# Mutating a nanobody against a YlxQ family RNA-binding protein

The target is a YlxQ family RNA-binding protein from Alkalicoccus.

Target sequence: MNSKQKSLIGLMLRAGALIMGEELAVKAIQTKKAKAVIISKDASENTLKKISDKCNYYKVPLIQTGDRYEIGEALGKEARVVLALTDKGFAEAFMKHEVKSAE

Starting nanobody binder, numbered sequentially along the chain: EVQLVESGGGLVQPGGSLRLSCAASGVDTDFSAMGWFRQAPGKGREFVATHLRGSFLDRTNYADSVKGRFTISRDNAGNSVYLQMNSLRAEDTAVYYCLFRPLLLPSPSEKYRYWGQGTQVTVSS

Folding the sequences together gives this model.
């Protein structure tokens, strides 16, 4: 997860455009509120499968990046595994930096 | 199995034009990015252009150094991407790599990025 992506999720949190937590993210996916989902690389296999299945079914982009502590630090919070991005413009900006990265 | 086949590189004079092509096979092209990166001798691989395909993600993005000179396009099926390069300069000399980036990842074992073999673009008098 690069520095621009870390700054973006911090902005999303302050703008109220970020849902944190597995169960709330699933609900956001199902209700079409989630425009993209971020999941940490250290998520459990059960969590990853559950989130992946929902994202595939509802056609929501899923990005696996960072670890739970890196994500939490970028938000000024404790460890976070799953985030739902609820603003189209912010999700687009995050994806722009993802596809512009060689790694 | 994902395969990317690049073509269209070559030698061209400054101010000239080239058109690069990349065909992807073995992919679901809905909800994906395709695009181009380049690597000059002794430098890292740098972003050139991408085409995002998805409902709200249908967008093109360009590096500042190529805006107004390069145009990325993607066929209707979404499995081929093209880079029209106009007003070429010596600093555009590089190996150009095609990128395929899936946006729906049902398994952690799947790759996040697939790269082509590269095609050489040389801009010289």
């Amino acid at each position: 997860m690069n520095s621009k992506q870390k700054s973006l999720i911090g902005l999303m949190l302050r703008a109220g455009a970020l849902i944190m937590g597995e169960e709330l993210a699933v609900k956001a996916i199902q209700t079409k509120k989630a425009k993209a989902v971020i999941i940490s690389k250290d998520a459990s296999e059960n969590t990853l499968k559950k989130i992946s299945d929902k994202c595939n079914y509802y056609k929501v982009p899923l990005i696996q990046t960072g670890d739970r502590y890196e994500i939490g630090e970028a938000l000024g919070k404790e460890a976070r595994v799953v985030l739902a991005l609820t603003d189209k413009g912010f999700a687009e900006a995050f994806m722009k930096h993802e596809v512009k990265s060689a790694e | 199995e994902v395969q990317l086949v690049e073509s269209g590189g070559g030698l061209v004079q400054p101010g000239g034009s080239l058109r690069l092509s990349c065909a992807a096979s073995g992919v679901d092209t809905d909800f994906s990015a395709m695009g181009w990166f380049r690597q000059a001798p002794g430098k890292g691989r740098e972003f050139v252009a991408t085409h995002l395909r998805g409902s709200f993600l249908d967008r093109t993005n360009y590096a500042d150094s190529v805006k107004g000179r390069f145009t990325i396009s993607r066929d209707n099926a979404g499995n081929s991407v093209y880079l029209q390069m106009n007003s070429l300069r010596a600093e555009d000399t590089a190996v150009y790599y095609c990128l395929f980036r899936p946006l729906l990842l049902p398994s952690p074992s799947e790759k996040y990025r697939y790269w082509g073999q590269g095609t050489q673009v040389t801009v010289s008098s």

Every structure and binding outcome here comes from computation, and none from experiment.

## Round 1: p.Leu52Lys + p.Pro106Leu

The binder's Leu52, in CDR2, packs against target Val99, while its Pro106, in CDR3, grazes target Ser52 and Asn56. Together, the mutations are predicted to impair binding severely, and no reliable pose emerges. Placing a charge against valine or loosening the proline-constrained loop could each be responsible.

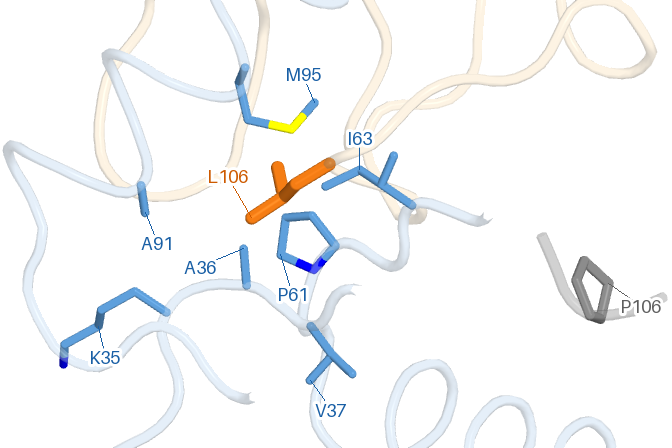
The p.Pro106Leu variant overlaid on the earlier pose near target Pro61, Ile63 and Met95, with the old side chain gray, the new one orange and target residues blue. Throughout, dashed lines are the polar contacts of just the one model drawn; the text counts only contacts that most of the models share.

## Round 2: p.Leu104Phe + p.Arg113His

Both positions lie in the binder's CDR3. Leu104 rests on target Lys59. Arg113 forms a salt bridge with target Glu98, hydrogen-bonds to the backbone of Glu98 and Ser101, and touches Ala102 and Glu103. The pair is predicted to impair binding greatly, leaving the complex uncertain. Histidine is shorter than arginine and mostly neutral, but the bulkier phenylalanine may share the blame.

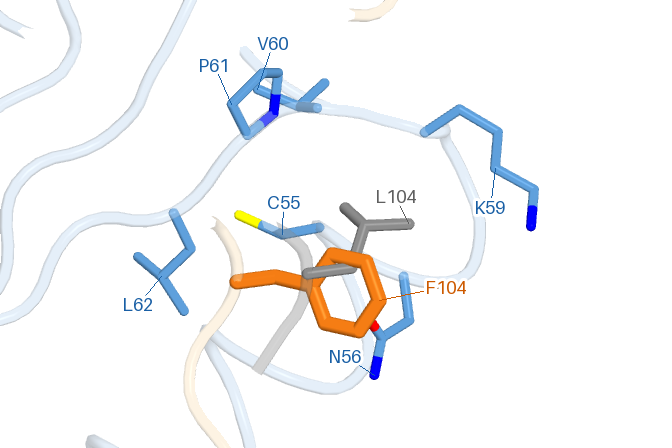
The p.Leu104Phe site with target Asn56, Lys59 and Val60.

## Round 3: p.Arg113Val

Here the binder's Arg113, the partner of target Glu98, changes alone. Valine is predicted to impair binding sharply, with no dependable pose. A short, nonpolar side chain presumably cannot replace arginine's reach or its hydrogen bonds.

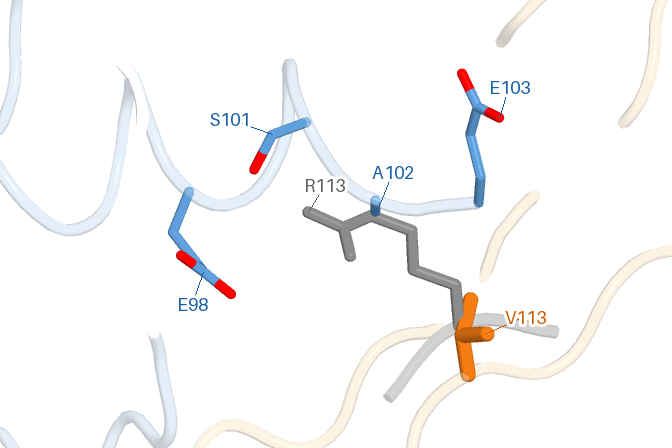
The p.Arg113Val site with target Glu98, Ser101, Ala102 and Glu103.

## Round 4: p.Ala33Met

Ala33, in the binder's CDR1, sits against target Val99. Methionine is predicted to impair binding drastically, and the binder cannot be placed with confidence. Although both side chains are hydrophobic, there may be room here for little more than a methyl group.

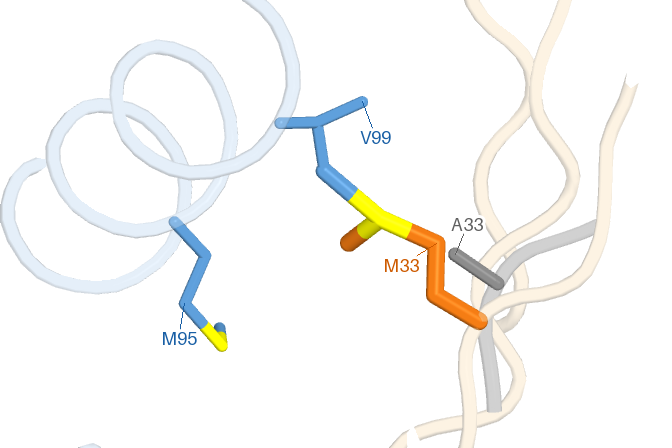
The p.Ala33Met site with target Met95 and Val99.

## Round 5: p.Phe56Thr + p.Arg113Gly

The binder's Phe56, in CDR2, leans on target Lys88, and its Arg113 bonds to target Glu98 and Ser101. Shrinking both is predicted to impair binding severely. No trustworthy pose remains. Losing arginine could suffice, as round 3 suggests, so threonine's own effect is unknown.

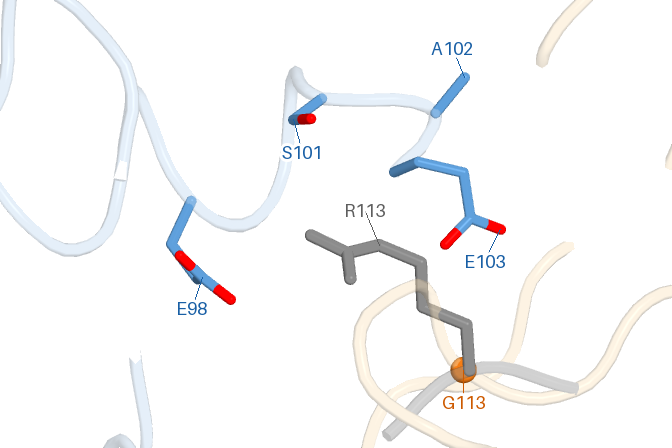
The p.Arg113Gly variant overlaid on the earlier pose, with target Glu98, Ser101 and Glu103.

## Round 6: p.Phe56Trp

The binder's Phe56 packs only against target Lys88. Tryptophan is predicted to improve binding, and this variant becomes the running best. The indole spreads over target Lys35, Lys88, Ala91, Glu92 and Met95, and the residue hydrogen-bonds to the Lys35 backbone. The larger ring probably suits this surface because it covers the nonpolar parts of these side chains while offering an NH donor that phenylalanine lacks.

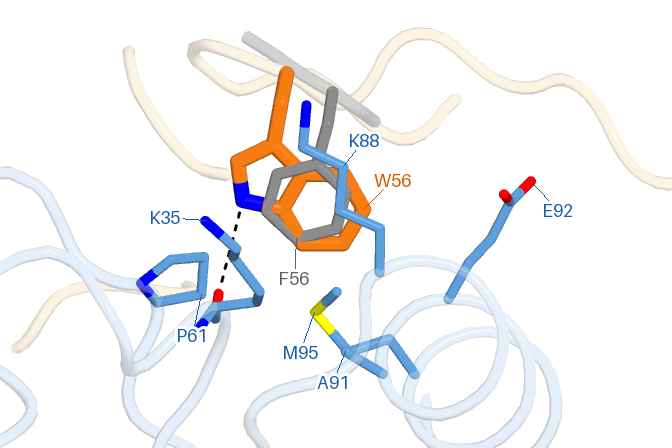
The p.Phe56Trp site with target Lys35, Lys88, Ala91, Glu92 and Met95.

## Round 7: p.Arg113Tyr

In the running best, binder Arg113 pairs with target Glu98, bonds to the backbone of Glu98, Ser101 and Glu103, and touches Ala102. Tyrosine is predicted to improve binding and is carried forward. It hydrogen-bonds to both the side chain and backbone of target Glu98 and packs on Ala102. Elsewhere, binder Leu99 and Leu103 gain target Ala102 and Met95, respectively, while binder Phe37 and Leu52 lose target Ser101 and Val99. Reach and hydrogen bonding, which valine lacks, seem to matter more here than positive charge.

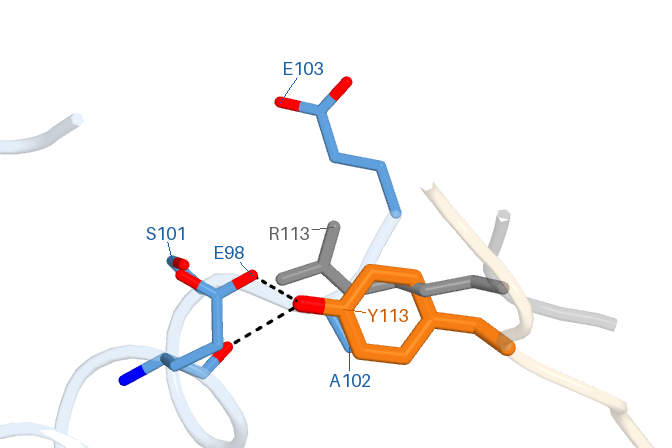
The p.Arg113Tyr site with target Glu98, Ser101, Ala102 and Glu103.

## Round 8: p.Leu99Gly + p.Leu103Met

In the binder's CDR3, Leu99 touches target Ala102, while Leu103 packs on target Pro61 and Met95 and pairs backbone to backbone with Leu62. The double mutation is predicted to impair binding greatly and yields no credible pose. Glycine may leave a cavity, or flexible methionine may support the backbone pairing less well; the effects cannot be separated.

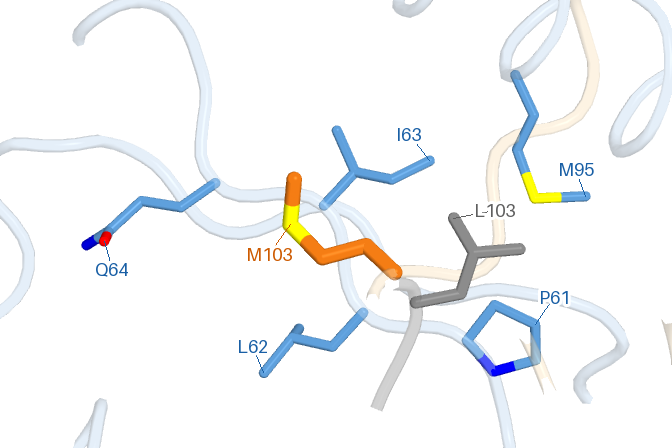
The p.Leu103Met variant overlaid on the earlier pose, with target Pro61, Leu62 and Met95.

## Round 9: p.Ala33Phe + p.Leu104Ile

The binder's Ala33 now only brushes target Val99, and its Leu104 lies against target Lys59 and Val60. These substitutions are predicted to impair binding sharply, with the pose unresolved. Crowding at position 33 would agree with round 4, although isoleucine's branching near the backbone could also contribute.

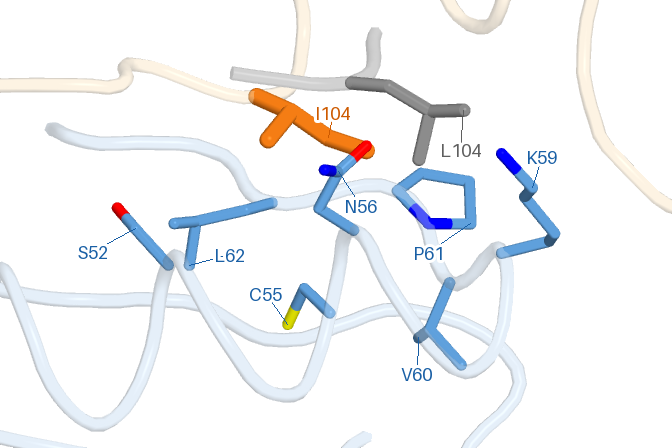
The p.Leu104Ile site with target Asn56, Lys59 and Val60.

## Round 10: p.Leu57Asp

Leu57, in the binder's CDR2, packs against target Met95. Aspartate is predicted to impair binding. It makes only glancing contact with target Lys88 and Glu92, and binder Arg59 now lies near the like-charged target Lys88. Trading hydrophobic packing for a carboxylate beside a glutamate is the likely cost.

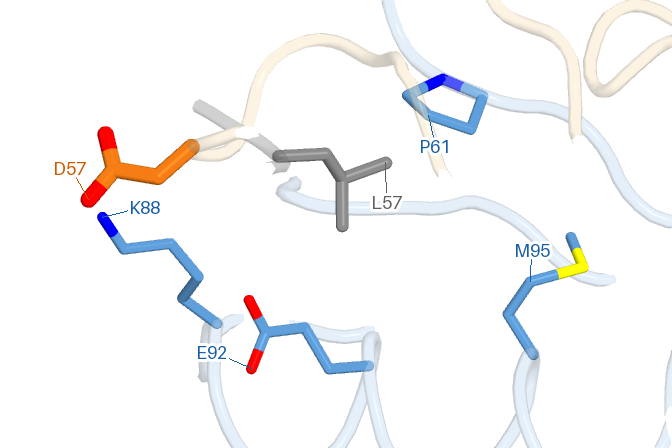
The p.Leu57Asp site with target Lys88, Glu92 and Met95.

## Round 11: p.Arg59Trp

The binder's Arg59, also in CDR2, forms a salt bridge with target Glu92. Replacing it with tryptophan is predicted to impair binding. The ring packs on target Glu92, Met95 and Lys96, but binder Phe37 loses target Lys100 and binder Leu103 loses target Met95. The added packing apparently does not repay these losses and the missing charge pair.

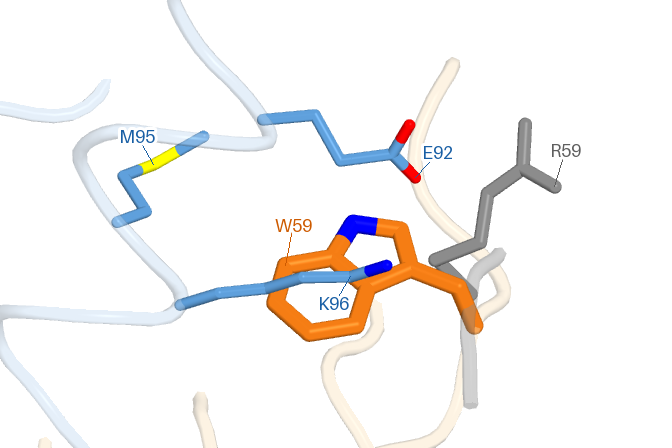
The p.Arg59Trp site with target Glu92, Met95 and Lys96.

## Round 12: p.Leu57Arg

Binder Leu57, resting on target Met95, now receives a positive charge. This is predicted to impair binding severely, and no convincing pose is found. Since aspartate also fares poorly, the position seems to prefer a nonpolar side chain to either charge, despite the nearby target Glu92.

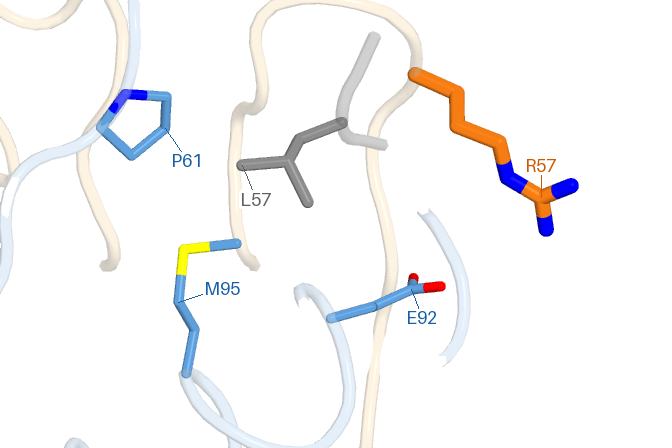
The p.Leu57Arg variant overlaid on the earlier pose, with target Pro61, Glu92 and Met95.

## Round 13: p.Arg101Asn

Arg101, in the binder's CDR3, lies against target Glu98 and forms a salt bridge with it. Asparagine is predicted to impair binding drastically, leaving the binder's placement in doubt. Short and neutral, it cannot keep the salt bridge, which may be an anchor for the loop.

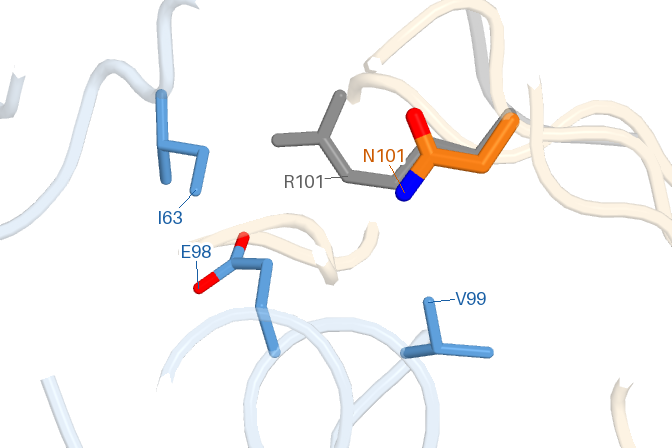
The p.Arg101Asn variant overlaid on the earlier pose, with target Ile63, Glu98 and Val99.

## Round 14: p.Phe31Leu

The binder's Phe31, in CDR1, packs on target Lys59. Leucine is predicted to improve binding greatly and joins the running best. It keeps target Lys59 and adds Pro61. Meanwhile, binder Leu104 moves from target Lys59 to Cys55, and binder Leu105 gains target Leu48. The smaller side chain may fit this target loop more closely and let CDR3 settle, though these modest shifts do not fully explain so large a gain.

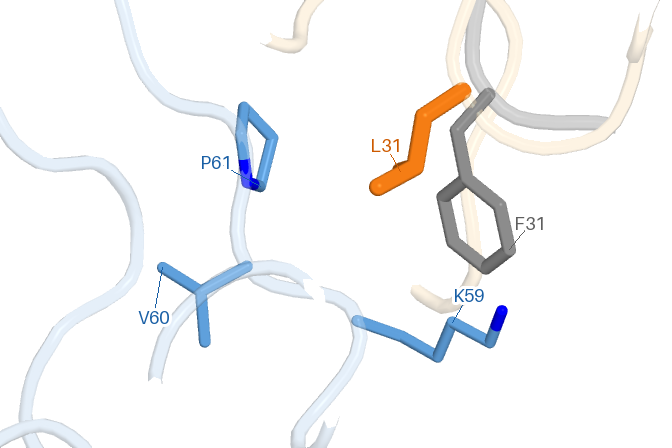
The p.Phe31Leu site with target Lys59, Val60 and Pro61.

## Round 15: p.Tyr113Arg

This mutation restores the binder's original arginine in place of Tyr113, whose steady contact is now with target Ala102. The reversal is predicted to impair binding. Arginine bonds to the backbone of target Glu98, Ser101 and Glu103, and binder Phe37 gains target Ser101 and Ala102. However, binder Leu57, Leu99 and Leu103 lose target Glu92, Ala102 and Met95, respectively. As in round 7, tyrosine's advantage may lie partly in the packing it permits elsewhere.

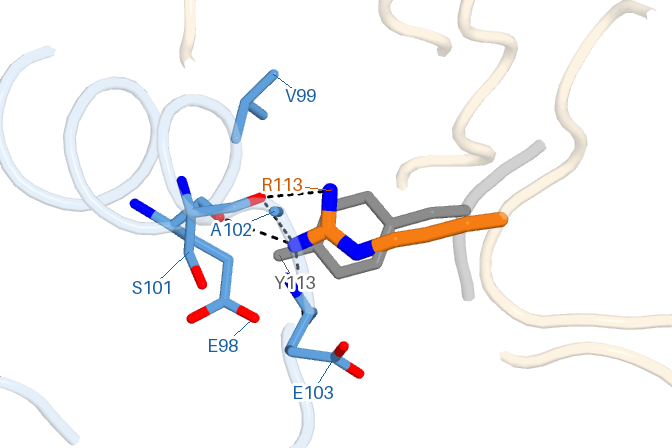
The p.Tyr113Arg site with target Glu98, Ser101, Ala102 and Glu103.

## Round 16: p.Leu52Asp

The binder's Leu52 only skims target Glu92, Met95, Lys96 and Val99. Aspartate is predicted to impair binding severely, and it makes no lasting contact with the target. Even a lightly engaged position may be too enclosed for a charge, which would also fit the lysine in round 1.

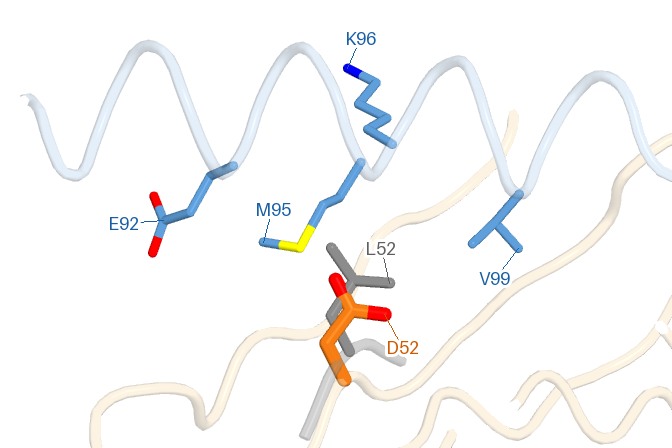
The p.Leu52Asp site with target Glu92, Met95, Lys96 and Val99.

## Round 17: p.Gly54Val + p.Pro106Arg

Neither Gly54 in the binder's CDR2 nor Pro106 in its CDR3 touches the target consistently. The combination is predicted to improve binding, and both mutations enter the running best. Val54 packs on target Pro61 and Met95, while Arg106 finds no steady partner. Binder Asp30 gains a salt bridge with target Lys59, and binder Phe37 gains target Ala102. Binder Leu52 reaches target Met95 as binder Leu57 and Leu103 leave it, and binder Leu104 loses target Cys55. Valine filling a hydrophobic gap is plausible, but neither mutation is tested alone.

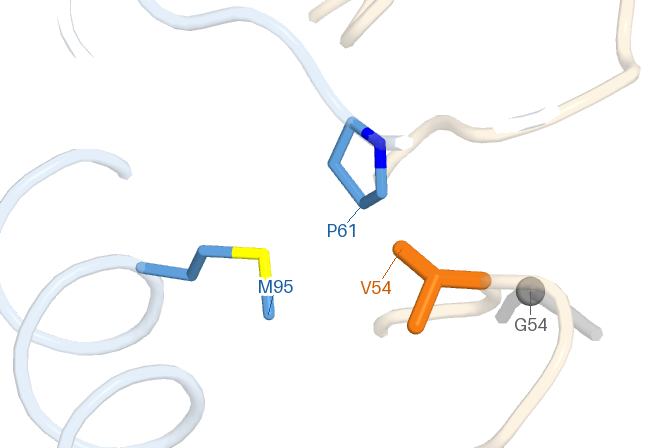
The p.Gly54Val site with target Pro61 and Met95.

## Round 18: p.Leu104Asn

Binder Leu104 now rests on target Asn56. Asparagine is predicted to leave binding essentially unchanged and is not adopted. It grazes target Asn56 and Leu62, while binder Leu31 loses target Val60. Leucine's packing here seems to contribute little in this design.

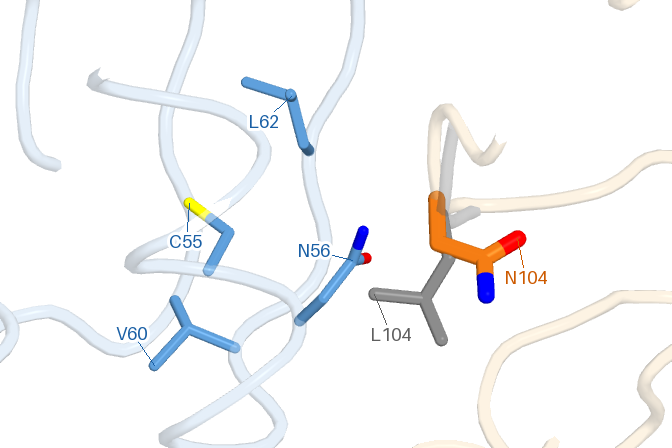
The p.Leu104Asn site with target Cys55, Asn56 and Leu62.

## Round 19: p.Leu31Gln

The binder's Leu31 packs along target Lys59, Val60 and Pro61. With glutamine, predicted binding stays about the same, so the running best keeps leucine. Glutamine packs on target Lys59 and hydrogen-bonds to its backbone, perhaps offsetting the lost hydrophobic contacts.

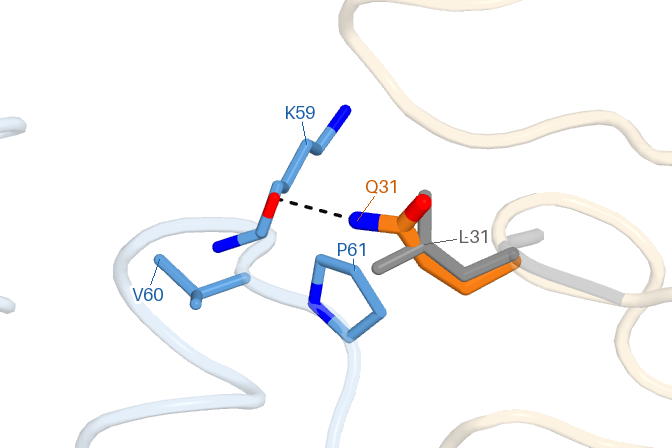
The p.Leu31Gln site with target Lys59, Val60 and Pro61.

## The final design

The best design overall comes from round 17 and carries p.Phe31Leu + p.Gly54Val + p.Phe56Trp + p.Pro106Arg + p.Arg113Tyr. It is predicted to bind far better than the starting nanobody, with a confidently modelled interface.

Final sequence: EVQLVESGGGLVQPGGSLRLSCAASGVDTDLSAMGWFRQAPGKGREFVATHLRVSWLDRTNYADSVKGRFTISRDNAGNSVYLQMNSLRAEDTAVYYCLFRPLLLRSPSEKYYYWGQGTQVTVSS

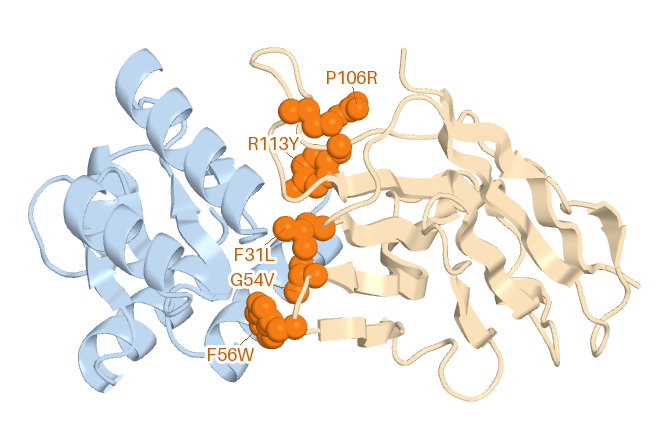
The whole final complex, with the target pale blue, the binder pale orange and side chains that differ from the start as orange spheres.

## What this target wants from a binder

The predictions favor hydrophobic cover for the target's Pro61 and the helical face around Met95. Tryptophan at binder position 56 suits this surface, combining broad packing with a hydrogen bond to the target's Lys35 backbone. Leucines at binder positions 52 and 57 flank it, and Val54 adds packing, although its individual benefit is unproven.

The target's acidic residues favor long partners: binder Arg59 for Glu92, and binder Arg101 and Tyr113 for Glu98. At the target's Lys59 to Pro61 loop, binder position 31 does better with leucine than with phenylalanine, and glutamine serves about as well as leucine. The final design also keeps the backbone pairing of binder Leu103 with target Leu62, while neighboring binder position 104 tolerates asparagine.

On the binder, the predictions argue against bulk at position 33, charge at 52 or 57, loss of the arginines at 59 and 101, and a short nonpolar side chain at 113.